An arginine stands out on the strand surface of the target, the medium/long-chain acyl-CoA thioesterase YigI from Aquisalimonas sp. 2447: three acidic side chains of the starting nanobody converge on it. All structures here are computed, and every effect on binding comes from calculation rather than experiment.

Target sequence: MALVEEPPFMRNLGTRFVDARPGYCETVLTVTDAHLQQDGYVHAGVQGALADHTSGCAAFTLVAADDIILTAEYKVNLLRPGVGERLRCRATVLRAGRTLMVTEADVLAERDGEERLVARVTATMAVTTAR

Starting nanobody: QVQLVESGGGLVQVGGSLRLSCVVSGSVDRLSLMGWYRQAPGKRREMVADIDIYLSTEYAGSVKGRFTISRDNAKKTSYLQMNNVKPEDTGVYYCRLSNEESYWGQGTQVTVSS

The predicted pose of the binder on its target:
């Protein structure tokens, strides 16, 4: 069962939803030239978008059917150069309040079957009721 | 303790078929992403195929249309059906389970001969 609708931007980016459970979401993204910055590293914006999407999905697993999740803020700490054939993002909900949820996501780059943490993202998600 | 055991490797003729199996045993909560990688001597290990819990798949371009990955969650098993094999498919094939950690099998040799 797909728990989260793929937004057009993330479909175009090439993300794939691989797993979810209450308070958790996991995605992957196959790296293409379109994802690279000028020096051949995965663009920080791609990593941020992946982590934002995955964090929102994790938060969405914990809210009511009529609720929507909107990102209020996120901070990306880029820890290592984004080098690899694939990115993997795992997000968890650290705190689930009624109107705000705090999440944390790890972005891993896979090269030759080895994964390395390349970014860590914390985010605040706003819970609102659809109009 | 999680173990992955591959089977089904061996010698196969160019253009032939071979089916690899990987059984996951031990204490594991979820079989999130199951996959197959391969490594030829002197080459880097490369992804061949994977399949997620929702049965969505991804393939390396070099095997697309020839290989098929599938899984049987009840048996904790993934399968790689290799059809129309080519000499460049020769290598050691490793199964992988990606959860919060990555788990690897010991590998099974596939040798394509003419």
């Amino acid at each position: 069962m797909a728990l989260v609708e793929e937004p057009p931007f993330m479909r175009n980016l090439g993300t794939r939803f691989v797993d979810a459970r209450p308070g958790y979401c996991e995605t992957v993204l196959t790296v293409t030239d379109a994802h690279l910055q000028q020096d051949g590293y995965v663009h920080a914006g791609v990593q941020g978008a992946l982590a934002d999407h995955t964090s929102g999905c994790a938060a969405f697993t914990l809210v009511a059917a009529d609720d929507i999740i909107l990102t209020a803020e996120y901070k990306v700490n880029l820890l290592r150069p984004g080098v690899g054939e694939r990115l993997r993002c795992r997000a968890t909900v650290l705190r689930a309040g009624r109107t705000l949820m705090v999440t944390e996501a790890d972005v891993l780059a896979e090269r030759d079957g080895e994964e390395r943490l390349v970014a860590r993202v914390t985010a605040t998600m706003a819970v609102t009721t659809a109009r | 303790q999680v173990q992955l055991v591959e089977s089904g490797g061996g010698l196969v003729q160019v253009g032939g078929s071979l089916r690899l199996s990987c059984v996951v045993s031990g204490s594991v909560d979820r079989l999130s992403l199951m996959g197959w990688y391969r490594q030829a001597p002197g080459k880097r290990r490369e992804m061949v195929a994977d399949i997620d819990i929702y049965l969505s798949t991804e393939y390396a371009g070099s095997v697309k249309g020839r290989f098929t990955i599938s899984r049987d969650n009840a048996k904790k098993t993934s399968y790689l059906q290799m059809n129309n094999v080519k000499p460049e498919d020769t290598g050691v094939y490793y199964c992988r389970l990606s959860n919060e950690e990555s788990y690897w099998g010991q590998g099974t040799q596939v040798t394509v001969s003419s």

Numbering runs sequentially along each chain, not by an antibody scheme. Each variant alters the current lead, initially the starting nanobody.

## Variant 1

Binder Leu33 in CDR1 grazes target Arg16, Val18, Arg86 and Arg88, while Tyr54 in CDR2 rests on target Phe17 and Val18. Judge L33A with Y54W: does binding drop?

Result: Yes, predicted binding drops sharply, and no reliable pose emerges. Alanine may leave a gap, or tryptophan may be too bulky.

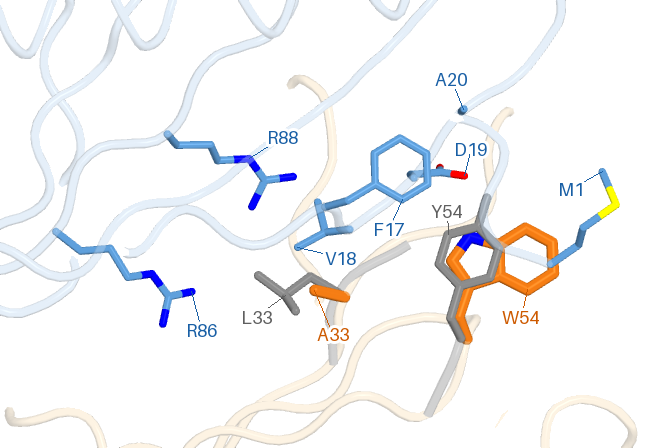
L33A and Y54W overlaid on the lead's pose near target Phe17, Val18 and Arg86, with old side chains gray, new ones orange and target residues blue. These views use one predicted model apiece and draw its polar contacts as dashes; the text goes by what most predictions agree on, which may be fewer bonds.

## Variant 2

Binder Ile51 in CDR2 brushes target Arg16, and Arg96 in CDR3 forms salt bridges with target Glu110 and Glu115. What is the expected outcome of I51P with R96D?

Result: Probably much weaker binding, with no dependable placement. Aspartate would face like charges, and proline could distort the binder's strand.

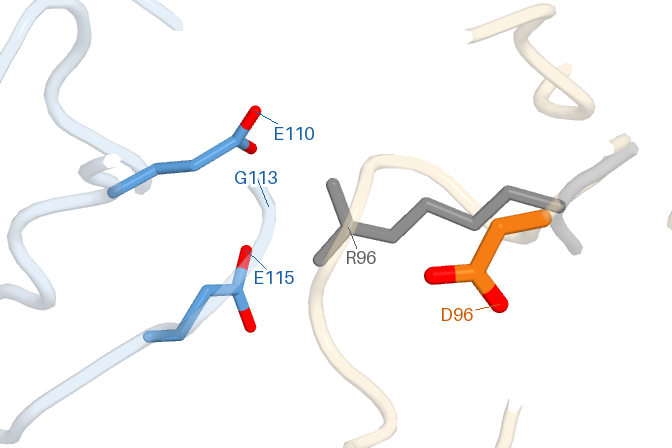
R96D overlaid on the lead's pose near target Glu110 and Glu115.

## Variant 3

Binder Leu33 lies lightly against target Val18 and nearby arginines, and Tyr54 covers target Phe17 and Val18. L33T with Y54D: good idea or bad for binding?

Result: Bad, by prediction: affinity plunges and the pose is uncertain. Both substitutions add polarity, which probably suits this hydrophobic patch poorly.

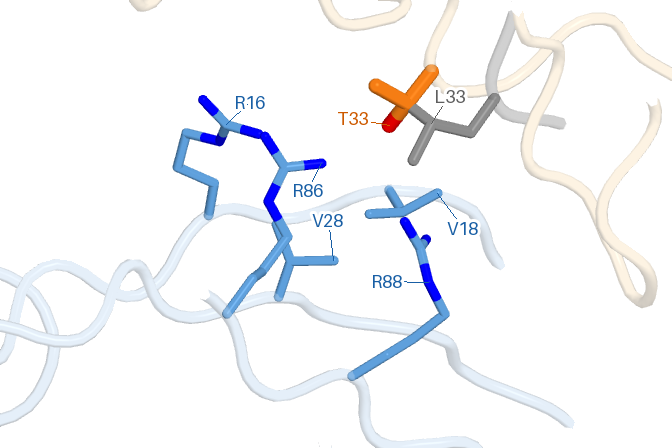
L33T near target Arg16, Val18, Arg86 and Arg88.

## Variant 4

Binder Tyr54 leans on target Phe17 and Val18, whereas Ser102 in CDR3 has no lasting contact. Is Y54I with S102D harmful or helpful?

Result: Very harmful, apparently, and no convincing complex is modelled. Isoleucine may be a poor stand-in for a flat ring, or the added charge may be unwelcome.

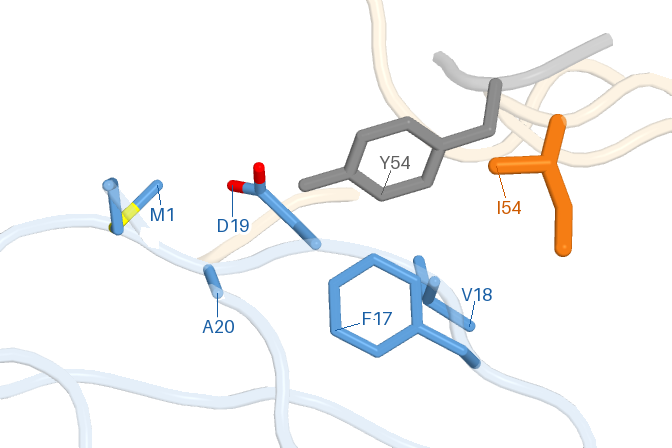
Y54I near target Phe17, Val18 and Asp19.

## Variant 5

Binder Arg30 in CDR1 pairs with target Asp19, hydrogen-bonds to the target's Ala20 backbone and lies against the like-charged target Arg21. Ser98 in CDR3 hydrogen-bonds to target Arg88. Does binding drop with R30Y and S98Y?

Result: Yes, steeply in the prediction, leaving no trustworthy pose. Losing the salt bridge or crowding the serine's space could each be responsible.

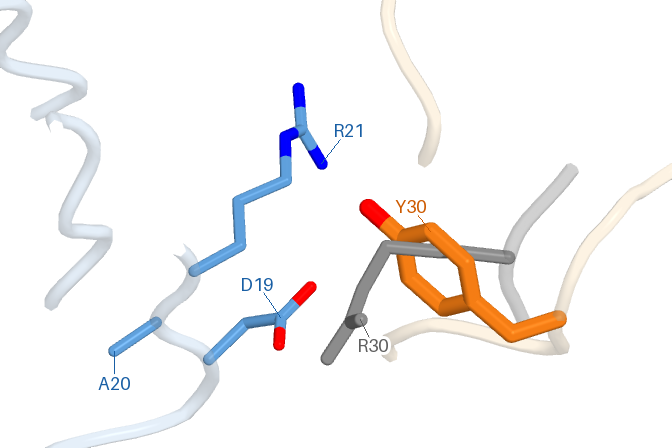
R30Y overlaid on the lead's pose near target Asp19, Ala20 and Arg21.

## Variant 6

In CDR2, binder Thr57 skims target Arg16, while Glu58 forms salt bridges with target Arg16 and Arg86 and hydrogen-bonds to target Thr30. What should T57F with E58D do?

Result: Probably diminish binding. Phe57 still only skims the target. Asp58 keeps the hydrogen bond but loses both salt bridges, suggesting that the right charge falls short when the side chain is one carbon shorter.

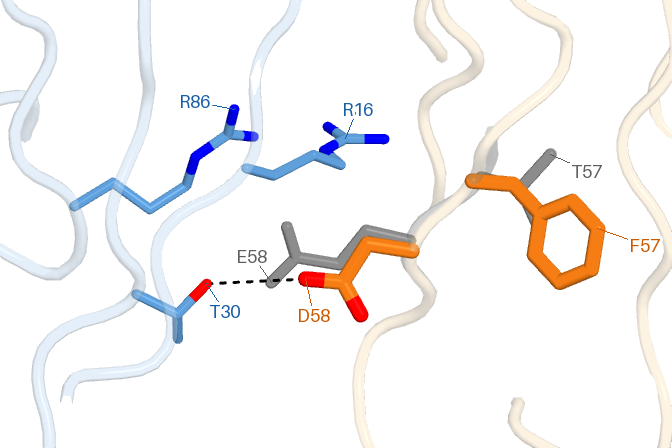
T57F and E58D near target Arg16, Thr30 and Arg86.

## Variant 7

Binder Asp50 in CDR2, like Glu58, pairs with target Arg16 and Arg86. Is D50Y with E58D a good idea or a bad one?

Result: Bad; computed binding collapses and the placement is unresolved. This fares worse than the previous E58D variant, plausibly because a second partner for the arginines is gone.

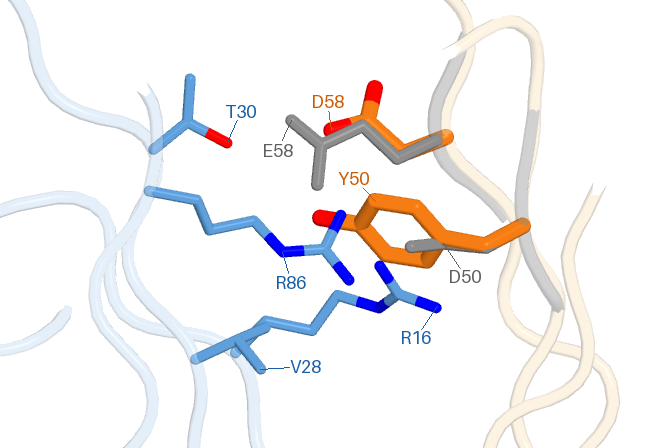
D50Y and E58D overlaid on the lead's pose near target Arg16, Thr30 and Arg86.

## Variant 8

Binder Arg30 pairs with target Asp19, and Ser56 in CDR2 only grazes target Arg16. Does R30N with S56Y harm or help?

Result: It is predicted to harm greatly, with no credible pose. Both replacements of Arg30 remove its charge, hinting that the salt bridge matters, though each arrives alongside a bulky tyrosine elsewhere.

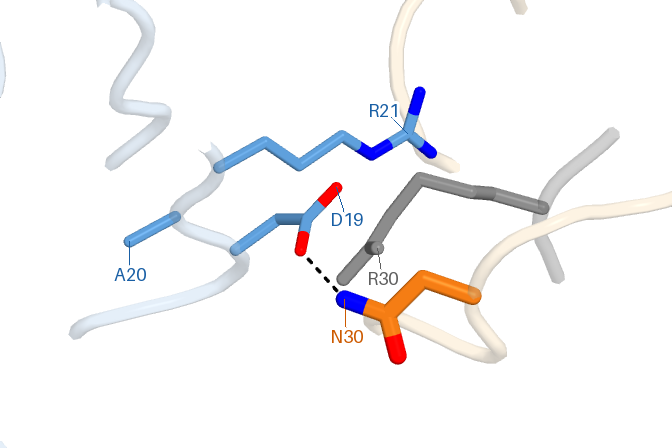
R30N near target Asp19, Ala20 and Arg21.

## Variant 9

In CDR2, binder Ile53 sits against target Asp19, and Tyr54 against target Phe17 and Val18. Judge I53T with Y54F: does binding drop?

Result: No, predicted binding climbs, and this variant becomes the current lead. Thr53 forms a backbone-to-backbone hydrogen bond with target Val18, and also bonds to that residue's backbone and to target Asp19. Phe54 keeps the old contacts and adds target Ala2 and Asp19. A smaller residue beside a ring without its hydroxyl may let the loop settle closer, but the credit cannot be divided.

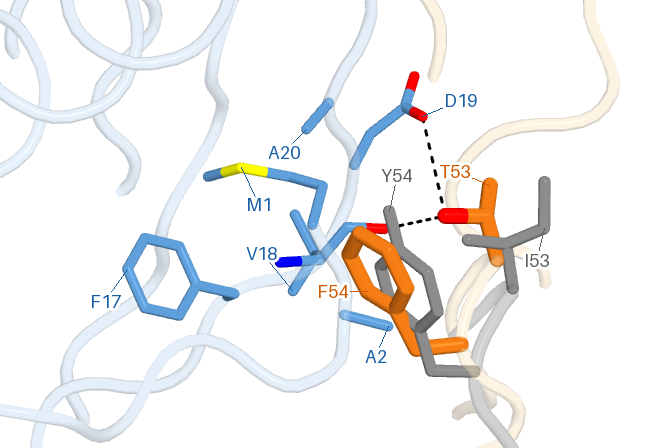
I53T and Y54F near target Ala2, Phe17, Val18 and Asp19.

## Variant 10

Binder Phe54 contacts target Ala2, Phe17, Val18 and Asp19. Arg96 bridges target Glu110 and Glu115, close to the like charges of target Arg86 and Arg88. What is expected of F54R with R96K?

Result: Probably weaker binding. Arg54 touches only target Phe17. Lys96 keeps target Glu110 and bonds to the target's Gly113 backbone, but loses target Glu115. The Thr53 backbone bond to target Val18 and a Ser98 bond to target Arg90 also vanish. Lysine probably cannot span both glutamates, and arginine seems to cover the hydrophobic patch poorly.

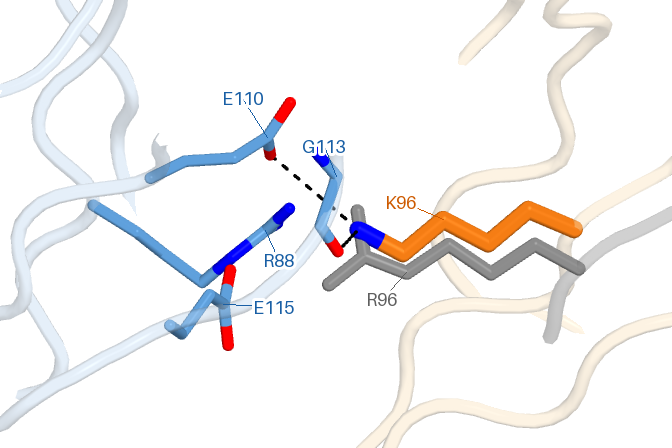
R96K near target Arg88, Glu110, Gly113 and Glu115.

## Variant 11

Binder Thr53 hydrogen-bonds to target Val18 and Asp19, and Ser98 to target Arg88 and Arg90. T53W with S98T: good idea or bad?

Result: Bad; expected affinity falls a long way, and no firm pose is found. Tryptophan may force the backbones apart, although threonine's extra methyl could also interfere.

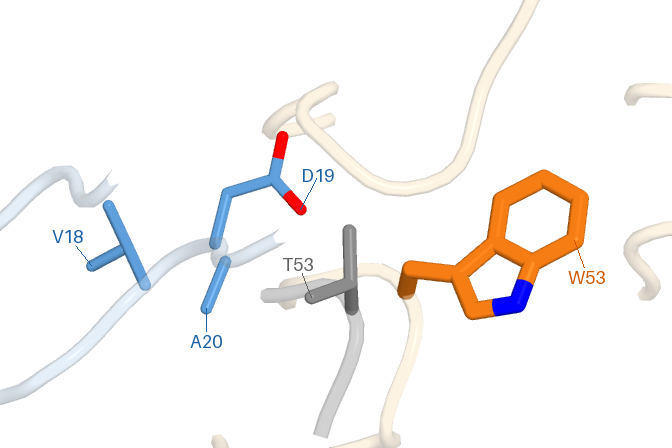
T53W overlaid on the lead's pose near target Val18, Asp19 and Ala20.

## Variant 12

Binder Glu58 engages target Arg16, Arg86 and Thr30, while Asn99 in CDR3 has a backbone hydrogen bond with target Arg90. Is E58R with N99L harmful or helpful?

Result: Severely harmful in the model, which cannot place the binder with confidence. Arg58 would probably be repelled by the arginines that glutamate attracts; leucine's share is unknown.

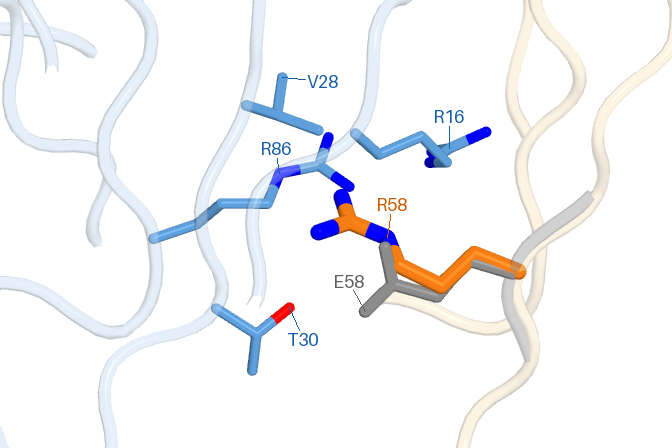
E58R overlaid on the lead's pose near target Arg16, Thr30 and Arg86.

## Variant 13

Binder Glu58 pairs with target Arg16 and Arg86, and Glu100 in CDR3 with target Arg21. Does binding drop with E58S and E100Q?

Result: Yes, computed binding drops heavily, without a reliable pose. Both side chains stay polar, so hydrogen bonding alone seems unable to replace the charge at one or both positions.

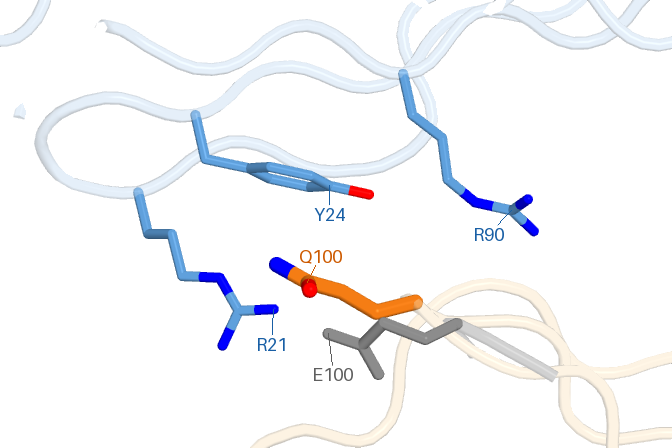
E100Q near target Arg21, Tyr24 and Arg90.

## Variant 14

Binder Arg96 spans target Glu110 and Glu115, and the Asn99 backbone bonds to target Arg90. What outcome is expected from R96H with N99W?

Result: Probably reduced binding. His96 merely brushes target Arg88, and Trp99 target Arg90. Hydrogen bonds shift: binder Arg30, Ser98 and Ser102 gain them with the target's Ala20 backbone, Glu26 and Glu115 respectively, while Ser32 loses target Asp19 and Ser98 loses target Arg88. The gains apparently cannot offset the losses, notably the salt bridges that short, mostly neutral histidine gives up.

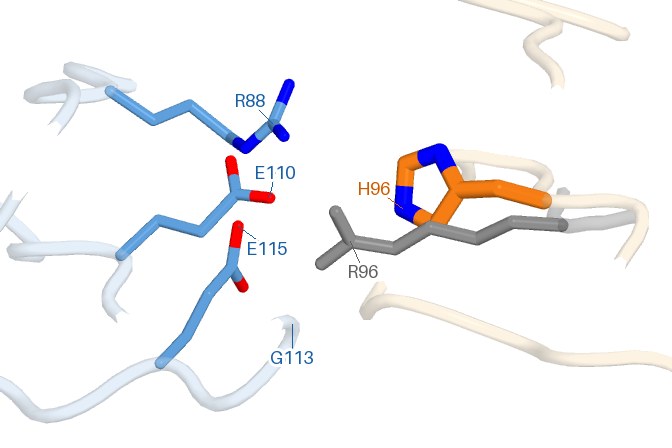
R96H near target Arg88, Glu110 and Glu115.

## Variant 15

Binder Ser32 in CDR1 and Thr53 both touch and hydrogen-bond to target Asp19, and Thr53 also bonds to the target's Val18 backbone. S32G with T53V: good idea or bad?

Result: Good; predicted affinity rises, making this the current lead. Gly32 hardly reaches target Asp19. Val53 still rests on it and keeps the backbone-to-backbone bond with target Val18. Binder Glu100 now lies against target Arg21 and Tyr24, Ser98 trades target Arg88 for Glu26, and Asn99 loses its backbone bond to target Arg90. The loops may settle better, but the contacts do not clearly explain the gain.

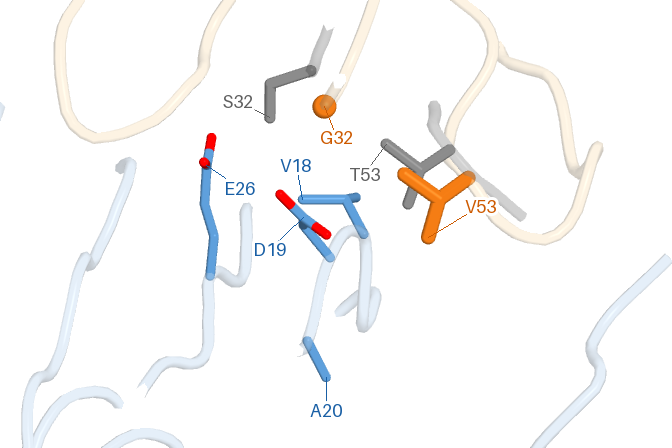
S32G and T53V near target Val18, Asp19 and Glu26.

## What the target wants

The best design carries S32G, I53V and Y54F relative to the start. It is predicted to bind far better, with a moderately confident interface.

Final nanobody: QVQLVESGGGLVQVGGSLRLSCVVSGSVDRLGLMGWYRQAPGKRREMVADIDVFLSTEYAGSVKGRFTISRDNAKKTSYLQMNNVKPEDTGVYYCRLSNEESYWGQGTQVTVSS

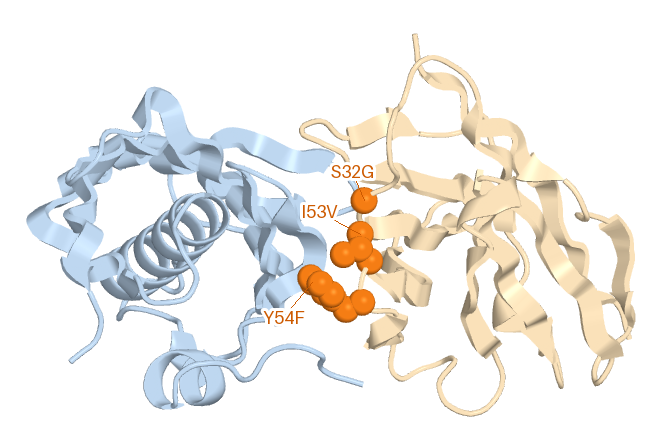
The final complex, with the target pale blue, the binder pale orange and side chains that differ from the start as orange spheres.

Because the substitutions come in pairs, lessons about single positions are inferences. The predictions favor matched charges with enough reach: binder Asp50, Asp52 and Glu58 around target Arg16, with Asp50 and Glu58 also meeting target Arg86; binder Arg96 between target Glu110 and Glu115; binder Arg30 at target Asp19; and binder Glu100 at target Arg21. Framework Tyr37, Arg44 and Trp104, never varied, hold the target's surface around Glu110 to Gly113.

Along target Phe17 to Asp19, the predictions favor a compact branched residue at binder position 53, allowing backbone pairing, and phenylalanine at 54, with Leu33 kept against target Val18. Side-chain hydrogen bonds from positions 32 and 53 appear dispensable. The models argue against shortening, neutralizing or reversing the charged side chains, placing charge at 54, and putting bulky rings at 53 or 98.